The target is adenylyl-sulfate kinase from Actinotalea, an enzyme that phosphorylates adenosine 5′-phosphosulfate in sulfate metabolism. The site is a mostly helical surface that mixes small, nonpolar and charged side chains.

Target sequence: MPSPSSTTQVLLIGGRSGVGKSSAAFALAELWQQEAREHCLVDGDNLSAAYPKPFDDPDGGQLTETNLRALWRTYEAVGYRRVIYVNTVSVLEHAMVTRALGGAVELRAALLTAPDDVVAARLGERETGSALIAHLSRSAMAASRLHHEAAPWVARVPTEQRTPAQVAQELARIALGGEGQR

The starting design is a 72-residue minibinder: MTEREREELIEILNDLLQMVVRMLNKVEKSDGENGEEKWRILQDIGYAIFRLIDELEEENRRERARRRRRNR

Predicted starting complex, target first:
Amino acid sequence: MPSPSSTTQVLLIGGRSGVGKSSAAFALAELWQQEAREHCLVDGDNLSAAYPKPFDDPDGGQLTETNLRALWRTYEAVGYRRVIYVNTVSVLEHAMVTRALGGAVELRAALLTAPDDVVAARLGERETGSALIAHLSRSAMAASRLHHEAAPWVARVPTEQRTPAQVAQELARIALGGEGQR
Amino acid sequence: MTEREREELIEILNDLLQMVVRMLNKVEKSDGENGEEKWRILQDIGYAIFRLIDELEEENRRERARRRRRNR
Repeated sequence: MPSPSSTTQVLLIGGRSGVGKSSAAFALAELWQQEAREHCLVDGDNLSAAYPKPFDDPDGGQLTETNLRALWRTYEAVGYRRVIYVNTVSVLEHAMVTRALGGAVELRAALLTAPDDVVAARLGERETGSALIAHLSRSAMAASRLHHEAAPWVARVPTEQRTPAQVAQELARIALGGEGQR
Repeated sequence: MTEREREELIEILNDLLQMVVRMLNKVEKSDGENGEEKWRILQDIGYAIFRLIDELEEENRRERARRRRRNR
């Protein structure tokens, strides 16, 4: 087994609800398992999935950072040095992730995209009516924000007409430094 | 405000959010420098609508919990 690096390798996977980011992240983790490449997978949505929200943290951001820090200490102690971090807006959260992980961190990021009609079809497979409309509106707002605010160094990865495994192959190239010299 | 009244307002607010999304799409496709300011204003409006929906839903959840305690 190669010696662990002192630098933690992070891939941020972001994207609007309905874009397939969880499926892509699981596919990447499966690919790396088949390659015997150590990693851990963190779903950022679960780090603040609590009710009610703390009164001094209505957006859950403080809870997310606190829980990520605690969770990472457990993984780091075992010897993991490669993290897949998945959250809708994760590609905008590099400062928080760096603070939580501490130490030397090498960050890469991928923003998954898909046209509105592809997202609507995907979400419509599980939801209907006014709940679907509300979900689509929130998803579209997130996509607009991500499109506008994600920095140029964040890779854009279209997902329409691709399987999760195909998307994962591109994510692996991004994570392993195919663009590290740019 | 009753639970029913809050649900009706939530439906209106979701319709408004849908309209904001349509406006965002038009601004993103059509304008450079003027598009940036319009985009920011529309994002702020959409975010405000989203927060109000969340608050109304939270109020409904709290009222349902109180009713269930009284009726047990």

The binder meets the site with two helices. Helix 1 runs along target A134, S137, A140, M141 and S144, while helix 2 extends from target H148 and R145 past R138 to the loop residue Y51. Each variant is made from the baseline, the best design so far, and compared with it. Every structure described here is computed rather than measured, as is every gain, loss or lack of change in binding.

## Variant 1

What does V21→L do on binder helix 1?

Result: Predicted binding is about the same, and valine stays. Leucine keeps valine's contacts with target A140 and M141 and also reaches S137. Binder Q18 and Y47 gain contacts, but binder N14 loses its contact with target A134. The larger nonpolar side chain seems to fit without offering a net benefit.

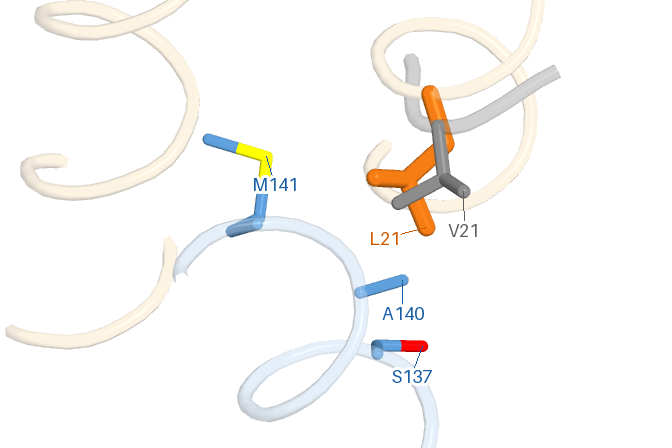
V21→L, with the old side chain in gray, the new one in orange and target S137, A140 and M141 in blue. Each close-up shows one of several predicted models, with close polar atoms joined by dashes; the text goes by what most predictions agree on, which may be fewer bonds.

## Variant 2

How does E36→T, on binder helix 2, compare with the baseline?

Result: It scores level and is not kept. Threonine gives up the glutamate's hydrogen bond to target H148. Binder E28 and W39 form new interactions with that histidine, which may compensate.

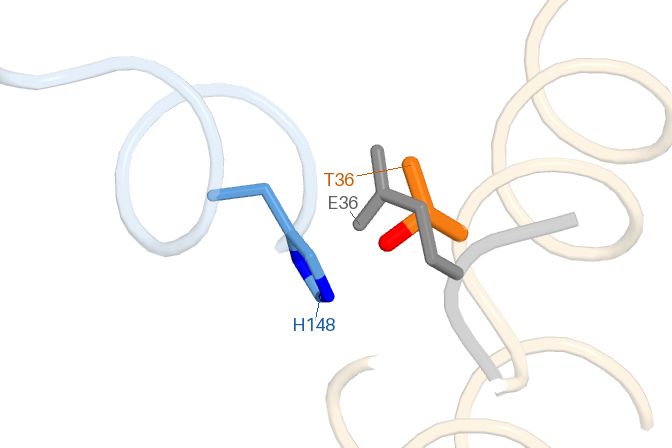
E36→T beside target H148.

## Variant 3

What follows from L17→E + E28→Q, both on helix 1?

Result: The pair is predicted to weaken binding greatly and is discarded. In the baseline, binder L17 rests against target S137 and M141, and binder E28 hydrogen-bonds to target S144. The variant cannot be placed reliably on the target. A charge beside the nonpolar methionine is a plausible cause, but this variant does not separate the two mutations.

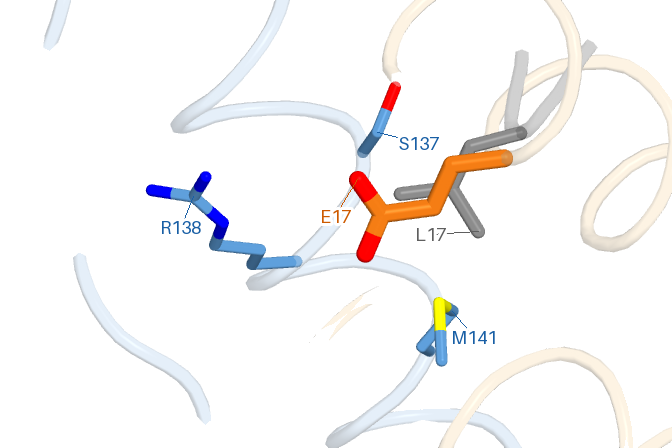
L17→E with target S137, R138 and M141.

## Variant 4

Does D54→S on helix 2 alter predicted binding?

Result: Hardly at all, so the baseline stands. The aspartate forms a salt bridge with target R138, whereas serine makes no lasting contact, and binder V21 also loses touch with target M141. This salt bridge apparently contributes little by itself.

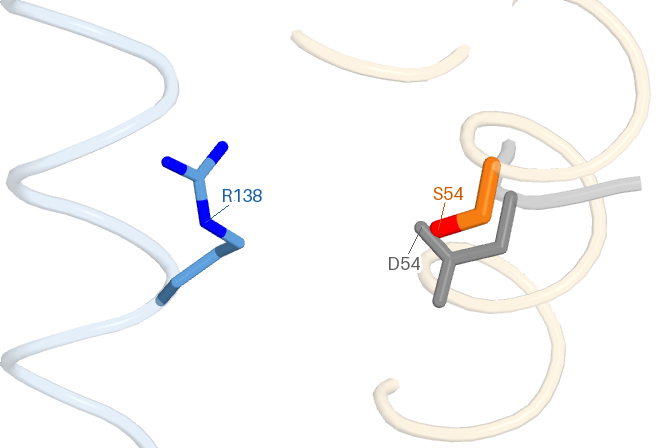
D54→S next to target R138.

## Variant 5

How does the design fare with V21→K + D54→L, one mutation on each helix?

Result: It is expected to be a much weaker binder, and neither mutation is kept. The original residues supply nonpolar contact with target A140 and M141 and the salt bridge to R138, while the variant has no dependable bound arrangement. Since position 54 tolerates serine, suspicion falls on the lysine's charge in a nonpolar spot, although leucine at 54 could contribute.

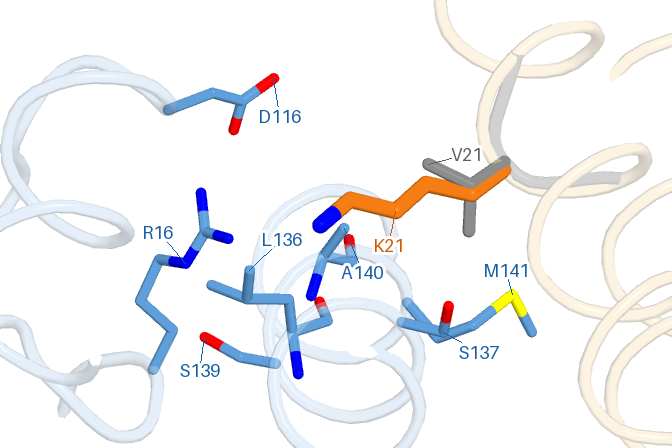
V21→K, laid onto the earlier design's pose, among target residues including S137, A140 and M141.

## Variant 6

What is the effect of the charge reversal E28→K on helix 1?

Result: The prediction is essentially unchanged, and glutamate remains. Lysine loses the hydrogen bond to target S144 and finds no stable partner. Binder W39 and Q43 also bond to that serine, which may make the glutamate dispensable.

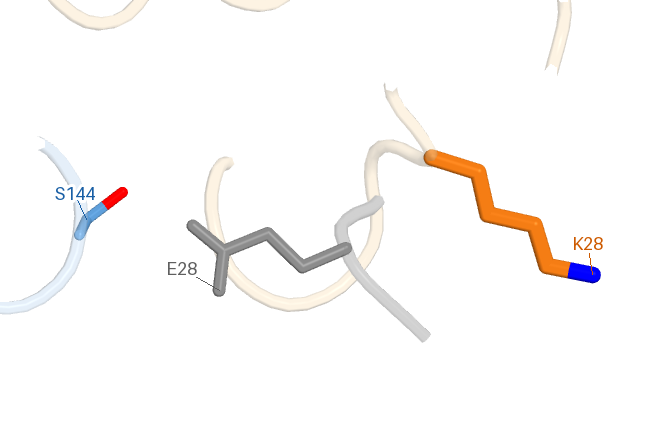
E28→K near target S144.

## Variant 7

Where does L17→R leave the design?

Result: It scores below the baseline and is dropped. Leucine lies against target S137 and M141, but with arginine the binder's placement becomes uncertain. Together with variant 3, this suggests that a charge of either sign suits position 17 poorly.

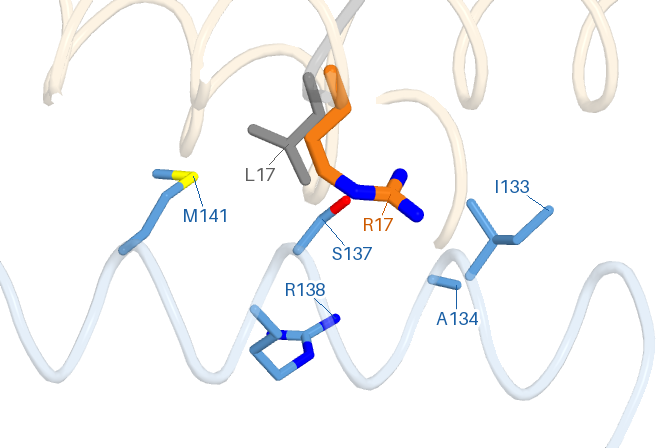
L17→R with target I133, A134, S137, R138 and M141.

## Variant 8

What happens with L24→S on helix 1?

Result: This mutation is predicted to weaken binding, so leucine stays. Binder L24 contacts target M141, and the serine variant yields no trustworthy complex. A small polar side chain probably cannot replace the nonpolar surface that leucine offers the methionine.

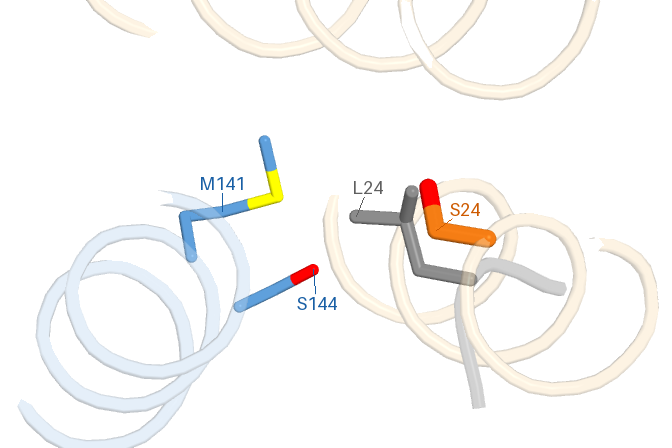
L24→S beside target M141 and S144.

## Variant 9

How does R61→E, far along helix 2, affect the design?

Result: It scores about even with the baseline and is left behind. Arginine only grazes target Y51, and glutamate has no persistent contact. Binder E58 loses its hydrogen bond to Y51, and binder V21 its contact with target M141, at no evident cost.

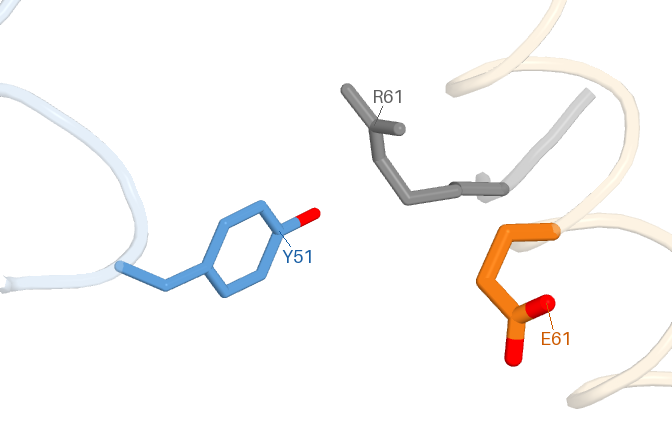
R61→E near target Y51.

## Variant 10

What comes of N25→R on helix 1?

Result: The variant is expected to be a stronger binder and becomes the baseline. Asparagine scarcely reaches target D116, whereas the longer, positively charged arginine forms a salt bridge with it. The arginine also comes close to the like charge of target R16, but the attraction appears to outweigh any repulsion.

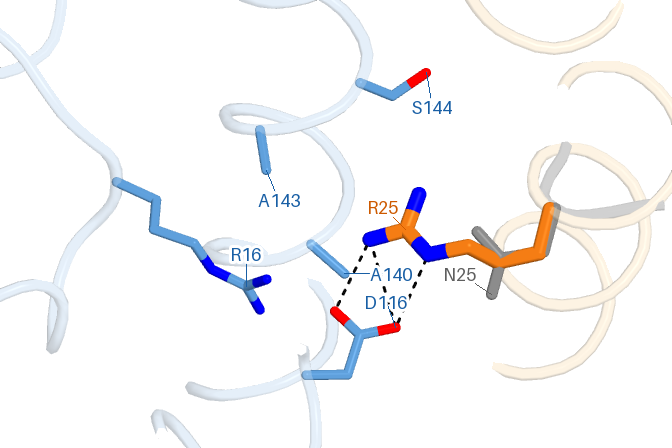
N25→R with target R16, D116, A140, A143 and S144.

## Variant 11

With R25 in place, what does R40→K do on helix 2?

Result: Predicted binding holds steady, and arginine is retained. Binder R40 forms a salt bridge with target E149 that lysine does not maintain, despite having the same charge. As at position 54, a modelled salt bridge can vanish with little consequence.

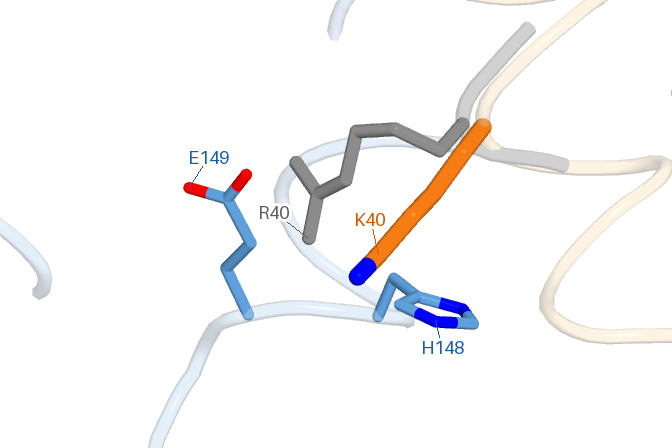
R40→K beside target H148 and E149.

## Variant 12

How does R25→W compare with the baseline?

Result: It scores below the baseline and is not adopted. Tryptophan lies against target D116 and hydrogen-bonds to it, but cannot form a salt bridge. Elsewhere, binder W39 gains packing against target S144, and binder L17 loses contact with target M141. A neutral hydrogen bond seems an inadequate substitute for the charge pair.

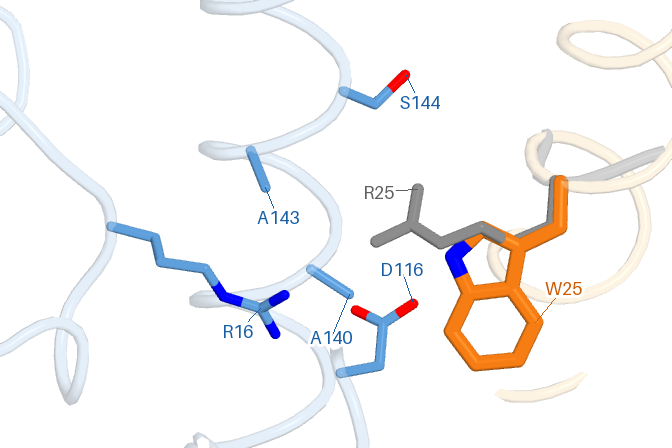
R25→W with target R16, D116, A140, A143 and S144.

## Variant 13

And what about R25→L?

Result: A weaker binder is expected, so R25 carries forward. Leucine merely brushes target D116, and binder Q43 loses its hydrogen bond to target S144. Asparagine, tryptophan and leucine all trail arginine here, which points to the value of a positive charge within reach of the aspartate.

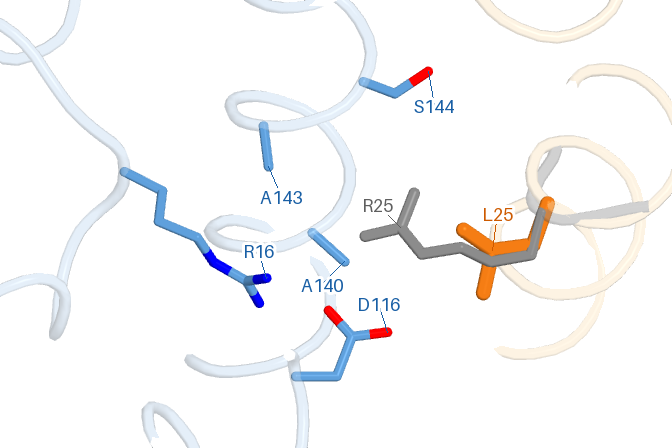
R25→L among target R16, D116, A140, A143 and S144.

## Variant 14

What is predicted for Q43→M on helix 2?

Result: It is predicted to strengthen binding and joins R25 in the baseline. Glutamine hydrogen-bonds to target S144 and the backbone of M141, while methionine nestles against target M141 and R145. Binder V21 and L24 lose their packing against M141. Nonpolar contact may be worth more here than hydrogen bonds, since a polar group must shed water to form them.

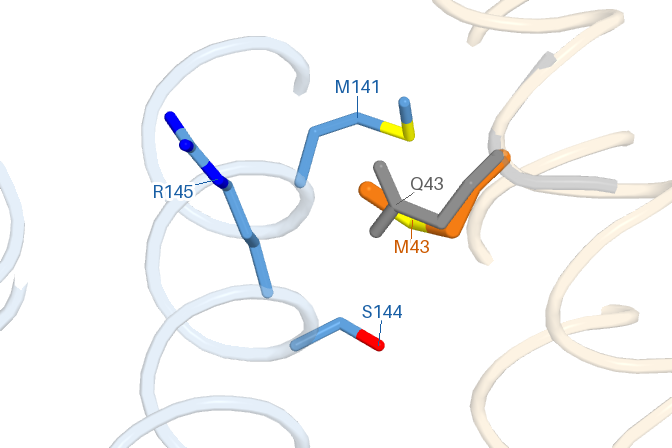
Q43→M with target M141, S144 and R145.

## Variant 15

How does L24→T + E28→Y play out on helix 1?

Result: The pair scores far below the baseline and is discarded. Leucine lightly touches target M141 and S144, and threonine keeps only a faint contact with S144. Tyrosine trades the glutamate's hydrogen bond to S144 for one to target H147, and leans on H147 and H148. The salt bridge between binder D54 and target R138 also disappears. Lost nonpolar bulk at 24 would fit variant 8, but the large tyrosine could equally disturb the fit.

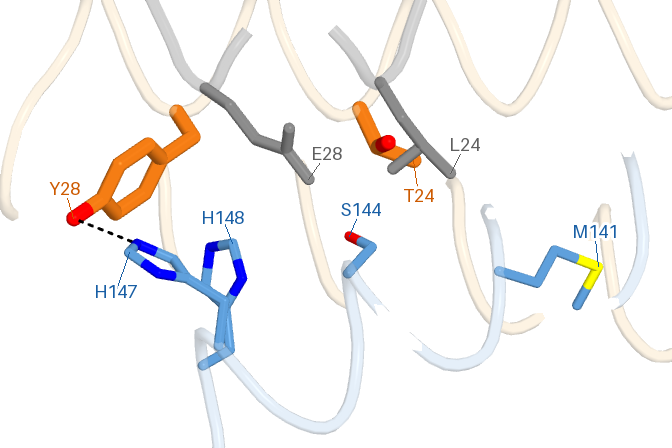
L24→T + E28→Y with target M141, S144, H147 and H148.

## Variant 16

What do the two alanines of N14→A + L17→A do on helix 1?

Result: This variant is expected to be a stronger binder, and both mutations enter the baseline. Binder A14 contacts target I133 as well as A134, the asparagine's partner. Binder A17 only skims target S137, giving up leucine's contact with M141. Meanwhile, binder E11 meets target S130, binder F50 meets target A134, and binder Q18 gains a backbone hydrogen bond with S137. Smaller side chains may let the helices settle closer, though neither mutation can be credited alone.

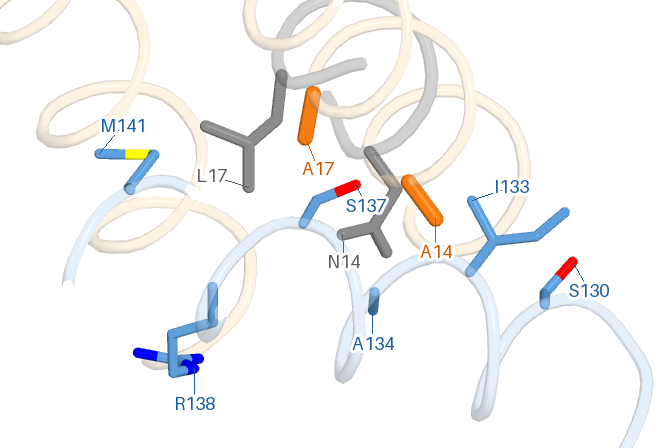
N14→A + L17→A with target S130, I133, A134, S137, R138 and M141.

## Variant 17

Does E36→Q shift the prediction?

Result: It makes no appreciable difference, and glutamate stays. The hydrogen bond to target H148 fades to a glancing contact, while binder E28 moves against that histidine. This agrees with variant 2 in suggesting that the bond is optional.

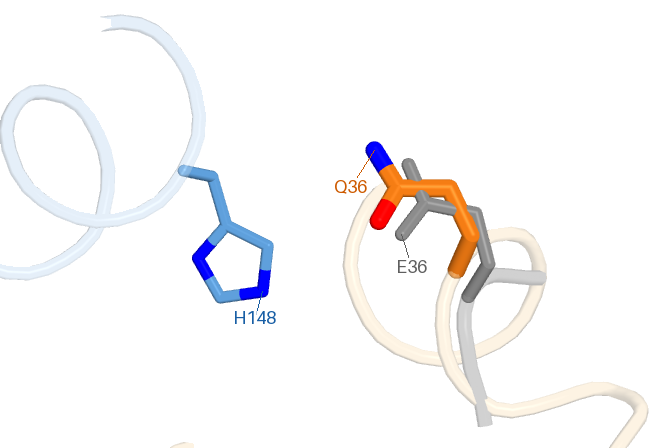
E36→Q beside target H148.

## Variant 18

How does the design respond to A17→E?

Result: The mutation is predicted to weaken binding sharply, so alanine is kept. Glutamate makes fuller contact with target S137, and binder V21 regains target M141. However, binder E11 loses target S130, binder A14 loses target A134, and the backbone hydrogen bond between binder Q18 and S137 breaks. A longer, charged side chain probably pushes this end of the helix away, consistent with the other charged residues tried at 17.

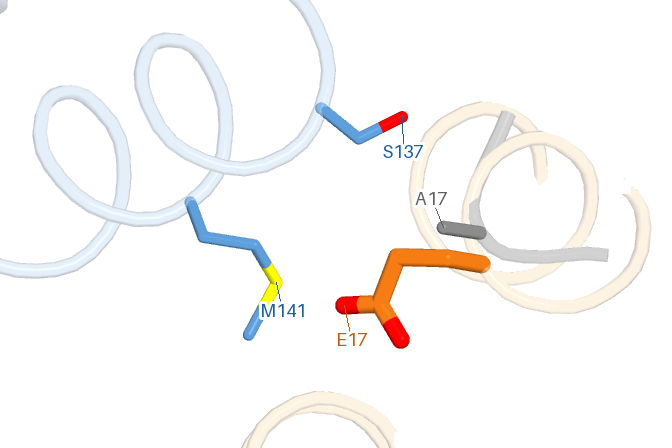
A17→E with target S137 and M141.

## The final design

The best design is variant 16, which carries N14→A + L17→A + N25→R + Q43→M. It is expected to be a much stronger binder than the starting design, and its interface is modelled with confidence.

Final sequence: MTEREREELIEILADLAQMVVRMLRKVEKSDGENGEEKWRILMDIGYAIFRLIDELEEENRRERARRRRRNR

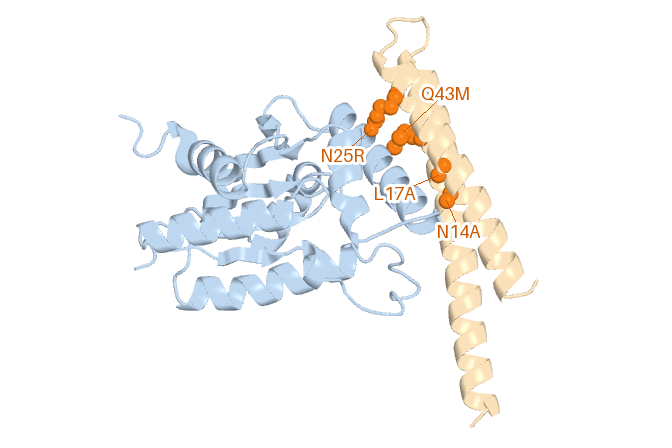
The whole final complex, with the target in pale blue, the binder in pale orange and side chains that differ from the start as orange spheres.

## What this target wants

On binder helix 1, the predictions favor alanines at 14 and 17, tested as a pair, facing target I133, A134 and S137. They also favor nonpolar side chains at 21 and 24, with valine or leucine serving at 21, and arginine at 25 to pair with target D116.

On helix 2, they favor methionine at 43 against target M141 and R145. The binder's aromatic residues complete this surface: W39 meets target S144, R145 and H148, Y47 meets M141, and F50 spans A134 to M141. These aromatics are never mutated, so their importance is inferred from contacts alone.

Binder positions 28, 36, 40, 54 and 61 each tolerate the single mutations tried, even when a hydrogen bond or salt bridge is lost. The predictions argue against charge at 17, serine at 24 and uncharged replacements for R25. Lysine at 21, threonine at 24 and tyrosine at 28 also warrant caution, though each appears only alongside another mutation.